The target is a protein from Gemmatimonadota that contains the N-terminal domain of a PadR transcription regulator. Its site spans helices, loops and strands, and the binder is an antibody Fv with a heavy chain (HC) and a light chain (LC).

Target sequence: MSNTSFLAGTLELIVLQLLRAEPTNGYDLTLRIQAISNDVLNVNAGSLYPALYRLEQRGLLRATWEKSESGRRTKVYSVTTAGRSHLSEQLESWERFSGAVAAILRVT

Starting binder: VH: QVQLVQSGAEVKKPGASVKVSCKASGYSFTGYYTHWVRQAPGQGLEWMGYINAGDGNIKYNEKFRGKATMTSDTSASTAYMELSSLRSDDTAVYYCARRSLPYVGLAYWGQGTTVTVSS VL: DIVMTQSPSTLSASVGDRVTITCKASQDIEDWLAWYQQKPGKAPKLLISDASTLVSGVPSRFSGSGSGTEFTLTISSLQPDDFATYFCQQLYTTPLTFGQGTKLEIK

A model of the two together, with the target as the first chain:
Amino acid sequence: MSNTSFLAGTLELIVLQLLRAEPTNGYDLTLRIQAISNDVLNVNAGSLYPALYRLEQRGLLRATWEKSESGRRTKVYSVTTAGRSHLSEQLESWERFSGAVAAILRVT
Amino acid sequence: QVQLVQSGAEVKKPGASVKVSCKASGYSFTGYYTHWVRQAPGQGLEWMGYINAGDGNIKYNEKFRGKATMTSDTSASTAYMELSSLRSDDTAVYYCARRSLPYVGLAYWGQGTTVTVSS
Amino acid sequence: DIVMTQSPSTLSASVGDRVTITCKASQDIEDWLAWYQQKPGKAPKLLISDASTLVSGVPSRFSGSGSGTEFTLTISSLQPDDFATYFCQQLYTTPLTFGQGTKLEIK
């Protein structure tokens, strides 16, 4: 699967959740999404970087340039206080939404 | 269930080296950083650094640069920390740890590996 | 490096007491602070996330507060199981430094 199709706002929710836990760069985010989802979710640069841009423009992420041990510079994203508040609200909404859908899909 | 199981206690002479292992289970090893924390006898906790098995990214606390070398084996879901040129003040308990997704902080810890350096 | 300074270094208290431990950061770390409990021979246990969020399974007598440079951990009614060493840690920027610890002893 070359790229996962996401419901509106779901990729941004995933990005906020992972960056809250550990700040990192966009490339590592693609690897972490694949690893944590057991390869069910695959995200390419064409989907990921627009999401990072939108979150940064909304003040939900901040970014800094850091040098790796190899000396390469990478853009590291972290979640702002506003981003954590937004994530908490969205996780509550997601839990209600996903619970409701699951209940409906189990109706026989 | 997330588990971090570390290698057993080590007794070493000054000048030797030691490699501590931390085997992860219950989660996707490459999806999380493995942190290393040391605690000298009767002392506080010191963050030594982390390694990301997914992309190989490593961050060292500068205090331990040159003393500690962090590596990982993704196929074995195991992180390693090697301490070189051991001195008596390297005597400590060494922990591996991992952050939890809903929390800021190290939620999962190995049981610790005691390294004793004595003549 | 961000220096985390805890006070007091040692605290003697009795079962039922309300105790407060403080942690000061050498610079603004927002609320990127965690509190840990450690008993002898054991790994640390995460108690508080984000300065004030109680970790699942931790008793409600534990609470955290603060932001910026000054933070507190409060135990509202001390229990026998609470005699331990407590550490704060900042997770704002690497190196992810700990406070020096506060040993809570039975009086």

All structures and binding outcomes here are computed predictions, and none comes from an experiment. Numbering is sequential along each chain, and residues without an HC or LC label belong to the target.

The site offers acidic residues (E22, D28, E66, E69), arginines (R20, R32, R62, R84) and nonpolar side chains (L18, A21, L31, A35, I36). Each design makes one or more swaps in the template, the best binder so far, which is initially the starting binder.

## Design 1: HC 28 and 54, LC 49 and 92

HC S28F/G54L with LC S49Q/Y92W is expected to lower affinity sharply. In the template, HC S28 hydrogen-bonds to the A35 backbone and LC Y92 rests against R62, while HC G54 and LC S49 just graze L31 and R20, respectively. The variant cannot be placed reliably on the target, so its contacts are unknown, and no single swap can be blamed.

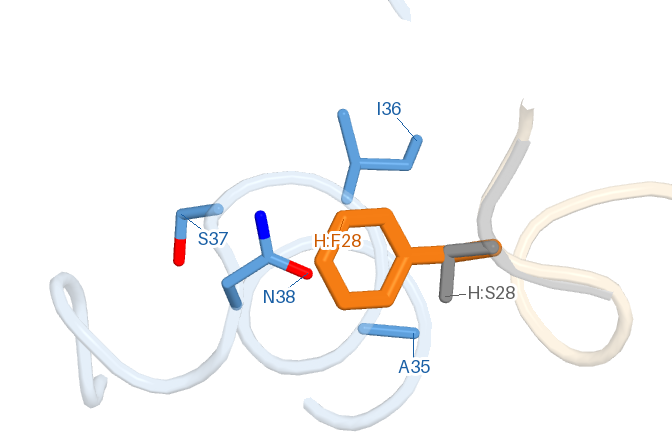
HC S28F overlaid on the template's pose near A35, I36, S37 and N38, with the old side chain gray, the new one orange and target residues blue. Each close-up shows one of several predicted models, with close polar atoms joined by dashes; the description keeps to bonds found in a majority of the models.

## Design 2: HC 55

Against the template, HC D55S is predicted to make a far better binder. The aspartate in CDR-H2 holds its negative charge close to that of D28. Serine instead hydrogen-bonds to D28 and touches Y27, so the gain plausibly comes from turning a repulsion into an attraction. This design becomes the template.

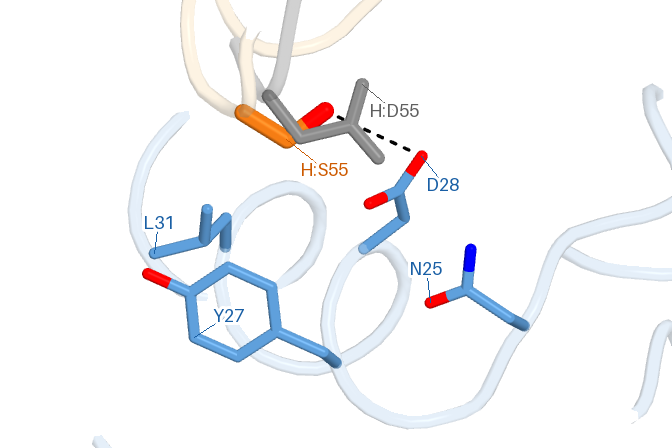
HC D55S with N25, Y27, D28 and L31.

## Design 3: HC 54

With HC G54W, the binder likely ranks far below the template. Glycine only brushes L31, whereas tryptophan lies against it, and neighboring HC S55 loses its contact with Y27. The large ring may push the loop out of position. The swap is dropped.

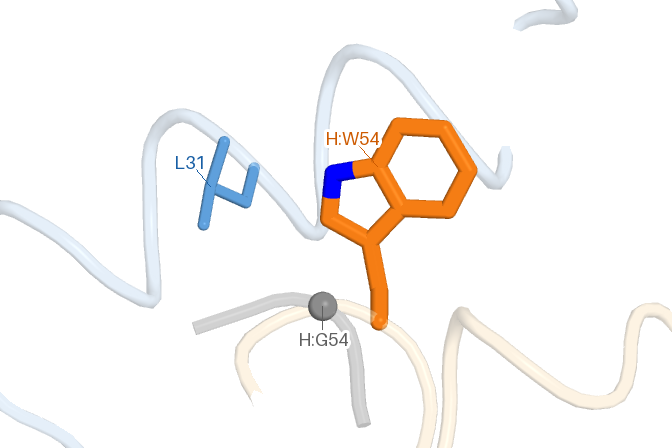
HC G54W beside L31.

## Design 4: HC 28 and 54, LC 92 and 95

HC S28K/G54A with LC Y92E/P95S is expected to raise affinity. HC K28 gives up the backbone hydrogen bond to A35 and lies along A35 and N38, while HC A54 sets a methyl group against L31. LC E92 replaces aromatic packing with a salt bridge to R62. LC 95 makes no lasting target contact before or after.

Elsewhere, HC N52 gains a hydrogen bond to D28 and LC T94 gains one to E66, while LC W32 leaves P23. The new charge pair and the compact nonpolar contact are both plausible contributors, but neither is tested alone. All four swaps enter the template.

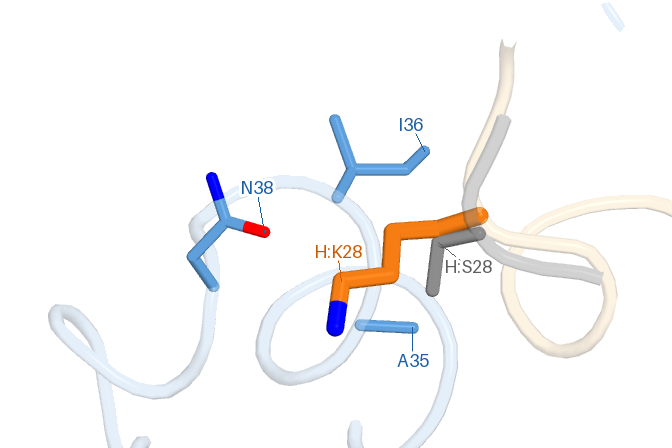
HC S28K with A35, I36 and N38.

## Design 5: HC 99

HC R99S is predicted to leave a far poorer binder than the template. This CDR-H3 arginine lies against E22 and hydrogen-bonds to the A21 backbone. Serine keeps touching E22 and even hydrogen-bonds to it, but loses the bond to A21. Arginine's reach and its positive charge beside a glutamate probably both matter, and it stays.

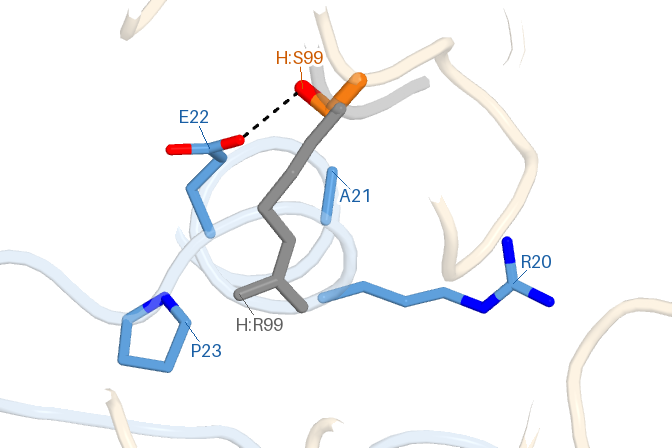
HC R99S with R20, A21, E22 and P23.

## Design 6: HC 101, LC 30, 31 and 50

With HC L101T and LC E30L/D31Y/D50Q, the binder likely falls far below the template. The swaps shorten a side chain that contacts Q17 and A21 and remove three acids: LC E30 paired with R62, LC D31 with R84, and LC D50 with R20 and R84. No dependable model of the complex results. Losing so much complementary charge is a reasonable explanation, though the individual effects cannot be separated.

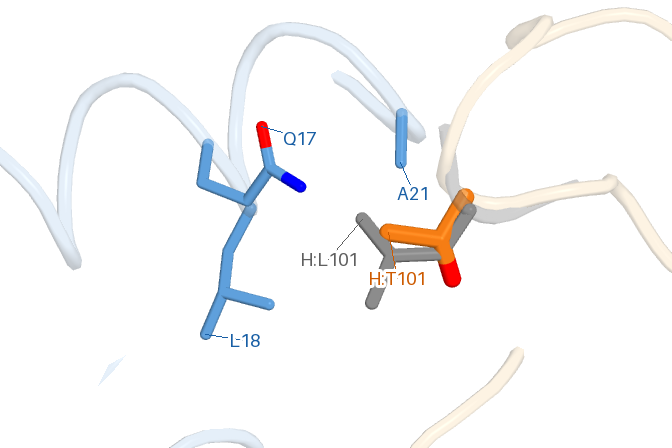
HC L101T overlaid on the template's pose near Q17, L18 and A21.

## Design 7: LC 31

LC D31N is expected to leave affinity about intact. The salt bridge to R84 becomes a hydrogen bond. A neutral polar partner seems sufficient here, perhaps because LC D50 also pairs with R84. The template keeps its aspartate.

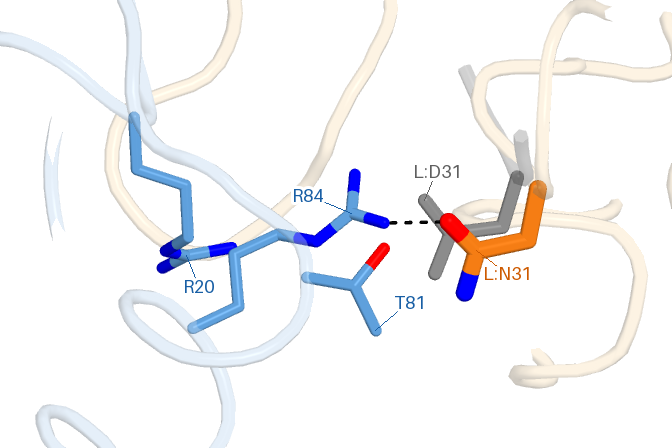
LC D31N with R20, T81 and R84.

## Design 8: HC 52

Against the template, HC N52D is predicted to leave binding essentially unchanged. A hydrogen bond to D28 gives way to two negative charges close together. The contacts do not explain why this is tolerated, but the result suggests that asparagine's bond contributes little. The swap is not carried forward.

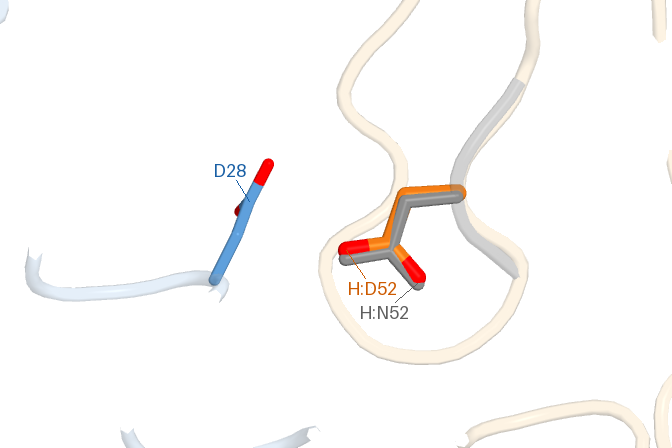
HC N52D beside D28.

## Design 9: HC 99

With HC R99N, the binder likely ranks far beneath the template. Like serine, asparagine hydrogen-bonds to E22 and loses the bond to the A21 backbone. LC D50 also loses its salt bridge to R84. Two shorter, neutral side chains thus fare alike, supporting the inference that this position needs length, positive charge or both.

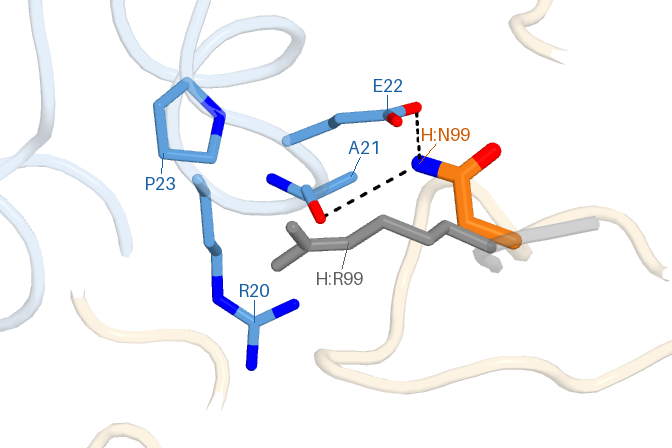
HC R99N with R20, A21, E22 and P23.

## Design 10: HC 33, 54 and 101, LC 50

HC Y33T/A54W/L101N with LC D50Y is expected to lower affinity. HC T33 hydrogen-bonds to E22 but lacks tyrosine's packing across E22, T24 and D28. HC W54 extends beyond L31 to touch R32 and hydrogen-bond to D28. HC N101 stays against A21 and bonds to R20 and the Q17 backbone. LC Y50 trades its salt bridges for a bond to the R20 backbone and packing against R84.

Meanwhile, HC Y32 parts from I36 and HC N57 loses its bond to D28. The new hydrogen bonds apparently do not repay the lost packing and charge pairing, although no one swap is singled out. The template stands.

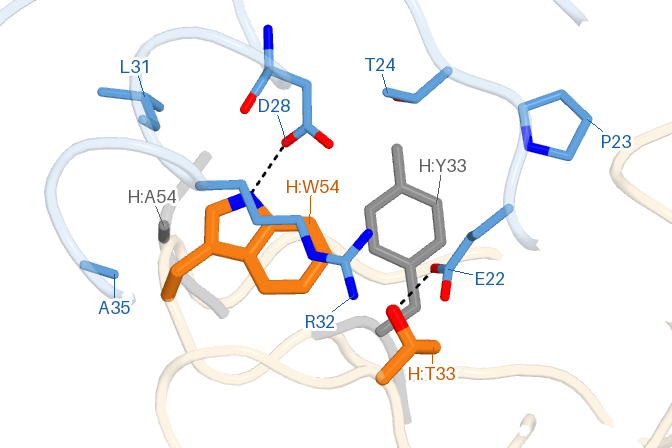
HC Y33T/A54W with E22, P23, T24, D28, L31, R32 and A35.

## Design 11: HC 31

HC G31Q is predicted to give a much poorer binder than the template. The glycine in CDR-H1 hydrogen-bonds to R32 through its backbone. Glutamine loses that bond and leans on I36, which HC Y32 no longer touches. Adding this side chain probably shifts a loop that glycine lets sit close to the helix, and glycine is retained.

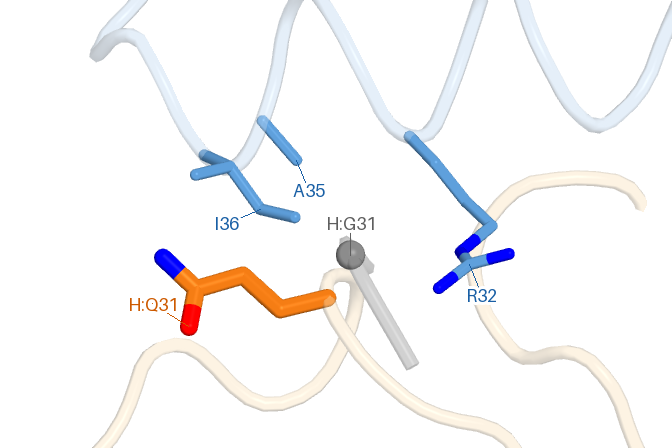
HC G31Q with R32, A35 and I36.

## Design 12: HC 33

With HC Y33F, the binder likely ranks alongside the template. Removing the hydroxyl costs the hydrogen bond to D28 and the packing against T24 and D28, but the ring still meets E22. That ring contact appears to be the more useful part. The template keeps tyrosine.

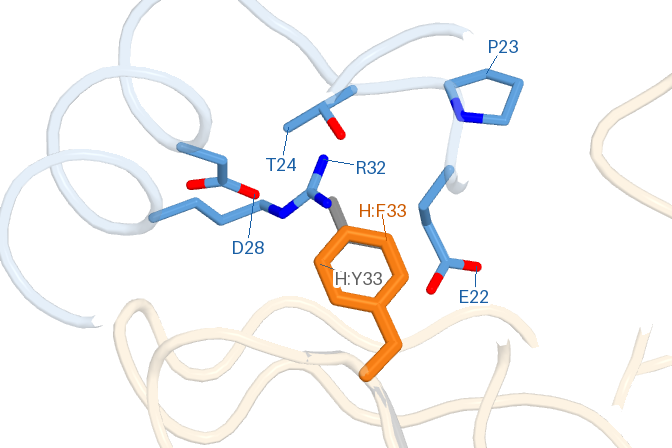
HC Y33F with E22, P23, T24, D28 and R32.

## Design 13: HC 101

HC L101I is expected to leave affinity much as it is. Both isomers nestle against Q17 and A21, suggesting that this patch accepts an aliphatic side chain with either branching pattern. Leucine remains.

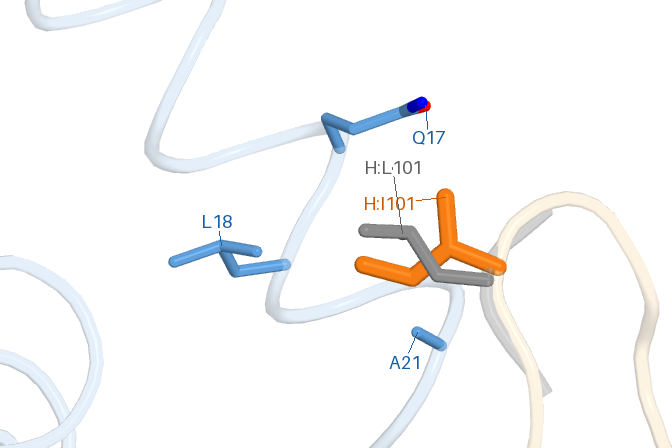
HC L101I with Q17, L18 and A21.

## Design 14: HC 32

Compared with the template, HC Y32F is predicted to bind about equally well. Either ring rests on I36, a nonpolar partner with no apparent use for the hydroxyl. The template is unchanged.

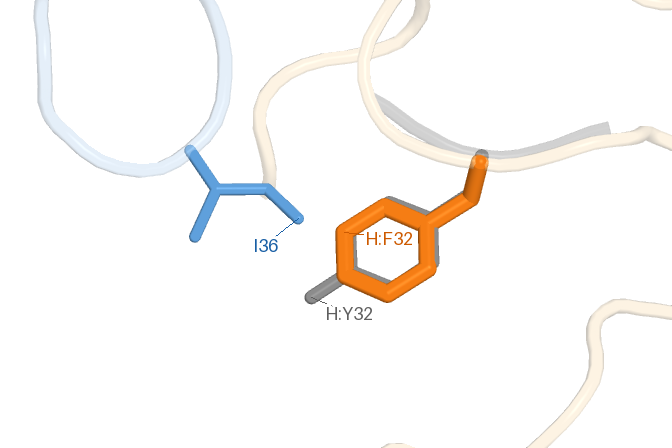
HC Y32F beside I36.

## Design 15: HC 52

With HC N52F, the binder likely ranks above the template. Phenylalanine gives up the hydrogen bond to D28 and spreads across D28, L31 and R32. As the aspartate variant suggests, that bond seems dispensable, and covering the helix face is probably worth more. The swap is kept.

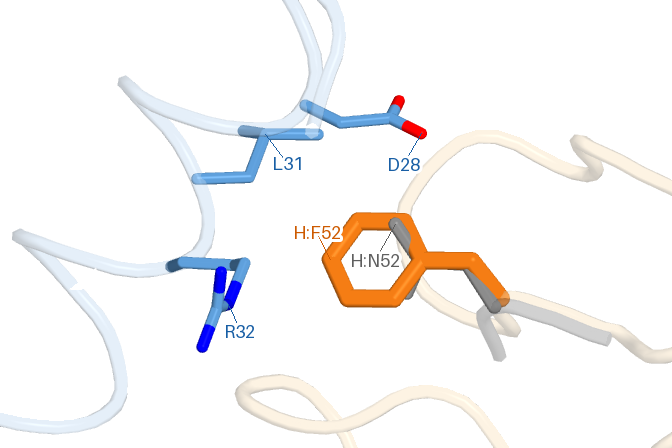
HC N52F with D28, L31 and R32.

## What the target wants

Design 15 is the best overall and is predicted to bind far better than the start. It carries HC S28K/N52F/G54A/D55S and LC Y92E/P95S.

Final binder: VH: QVQLVQSGAEVKKPGASVKVSCKASGYKFTGYYTHWVRQAPGQGLEWMGYIFAASGNIKYNEKFRGKATMTSDTSASTAYMELSSLRSDDTAVYYCARRSLPYVGLAYWGQGTTVTVSS VL: DIVMTQSPSTLSASVGDRVTITCKASQDIEDWLAWYQQKPGKAPKLLISDASTLVSGVPSRFSGSGSGTEFTLTISSLQPDDFATYFCQQLETTSLTFGQGTKLEIK

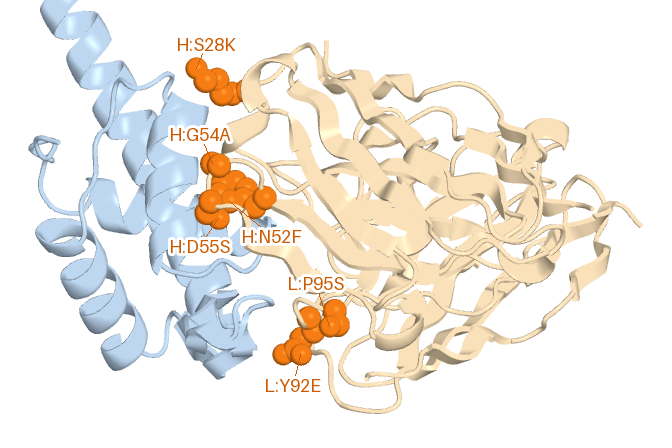
The whole final complex, with the target pale blue, the binder pale orange and side chains that differ from the start as orange spheres.

The predictions favor arginine at HC 99, reaching the A21 backbone beside E22, and glycine at HC 31, offering its backbone to R32. Around D28, they favor a small, neutral hydrogen-bonding residue at HC 55 and an aromatic ring at HC 52. Alanine is accommodated at HC 54. Tyrosine or phenylalanine serves at HC 32 and HC 33, and leucine or isoleucine at HC 101.

On the light chain, the favored designs face R20, R62 and R84 with acids at LC 30, 50 and 92, though that evidence comes from combined swaps. LC 31 can be aspartate or asparagine.

The predictions argue against aspartate at HC 55, tryptophan at HC 54, glutamine at HC 31, short neutral residues at HC 99 and, less certainly, removing several light-chain acids together.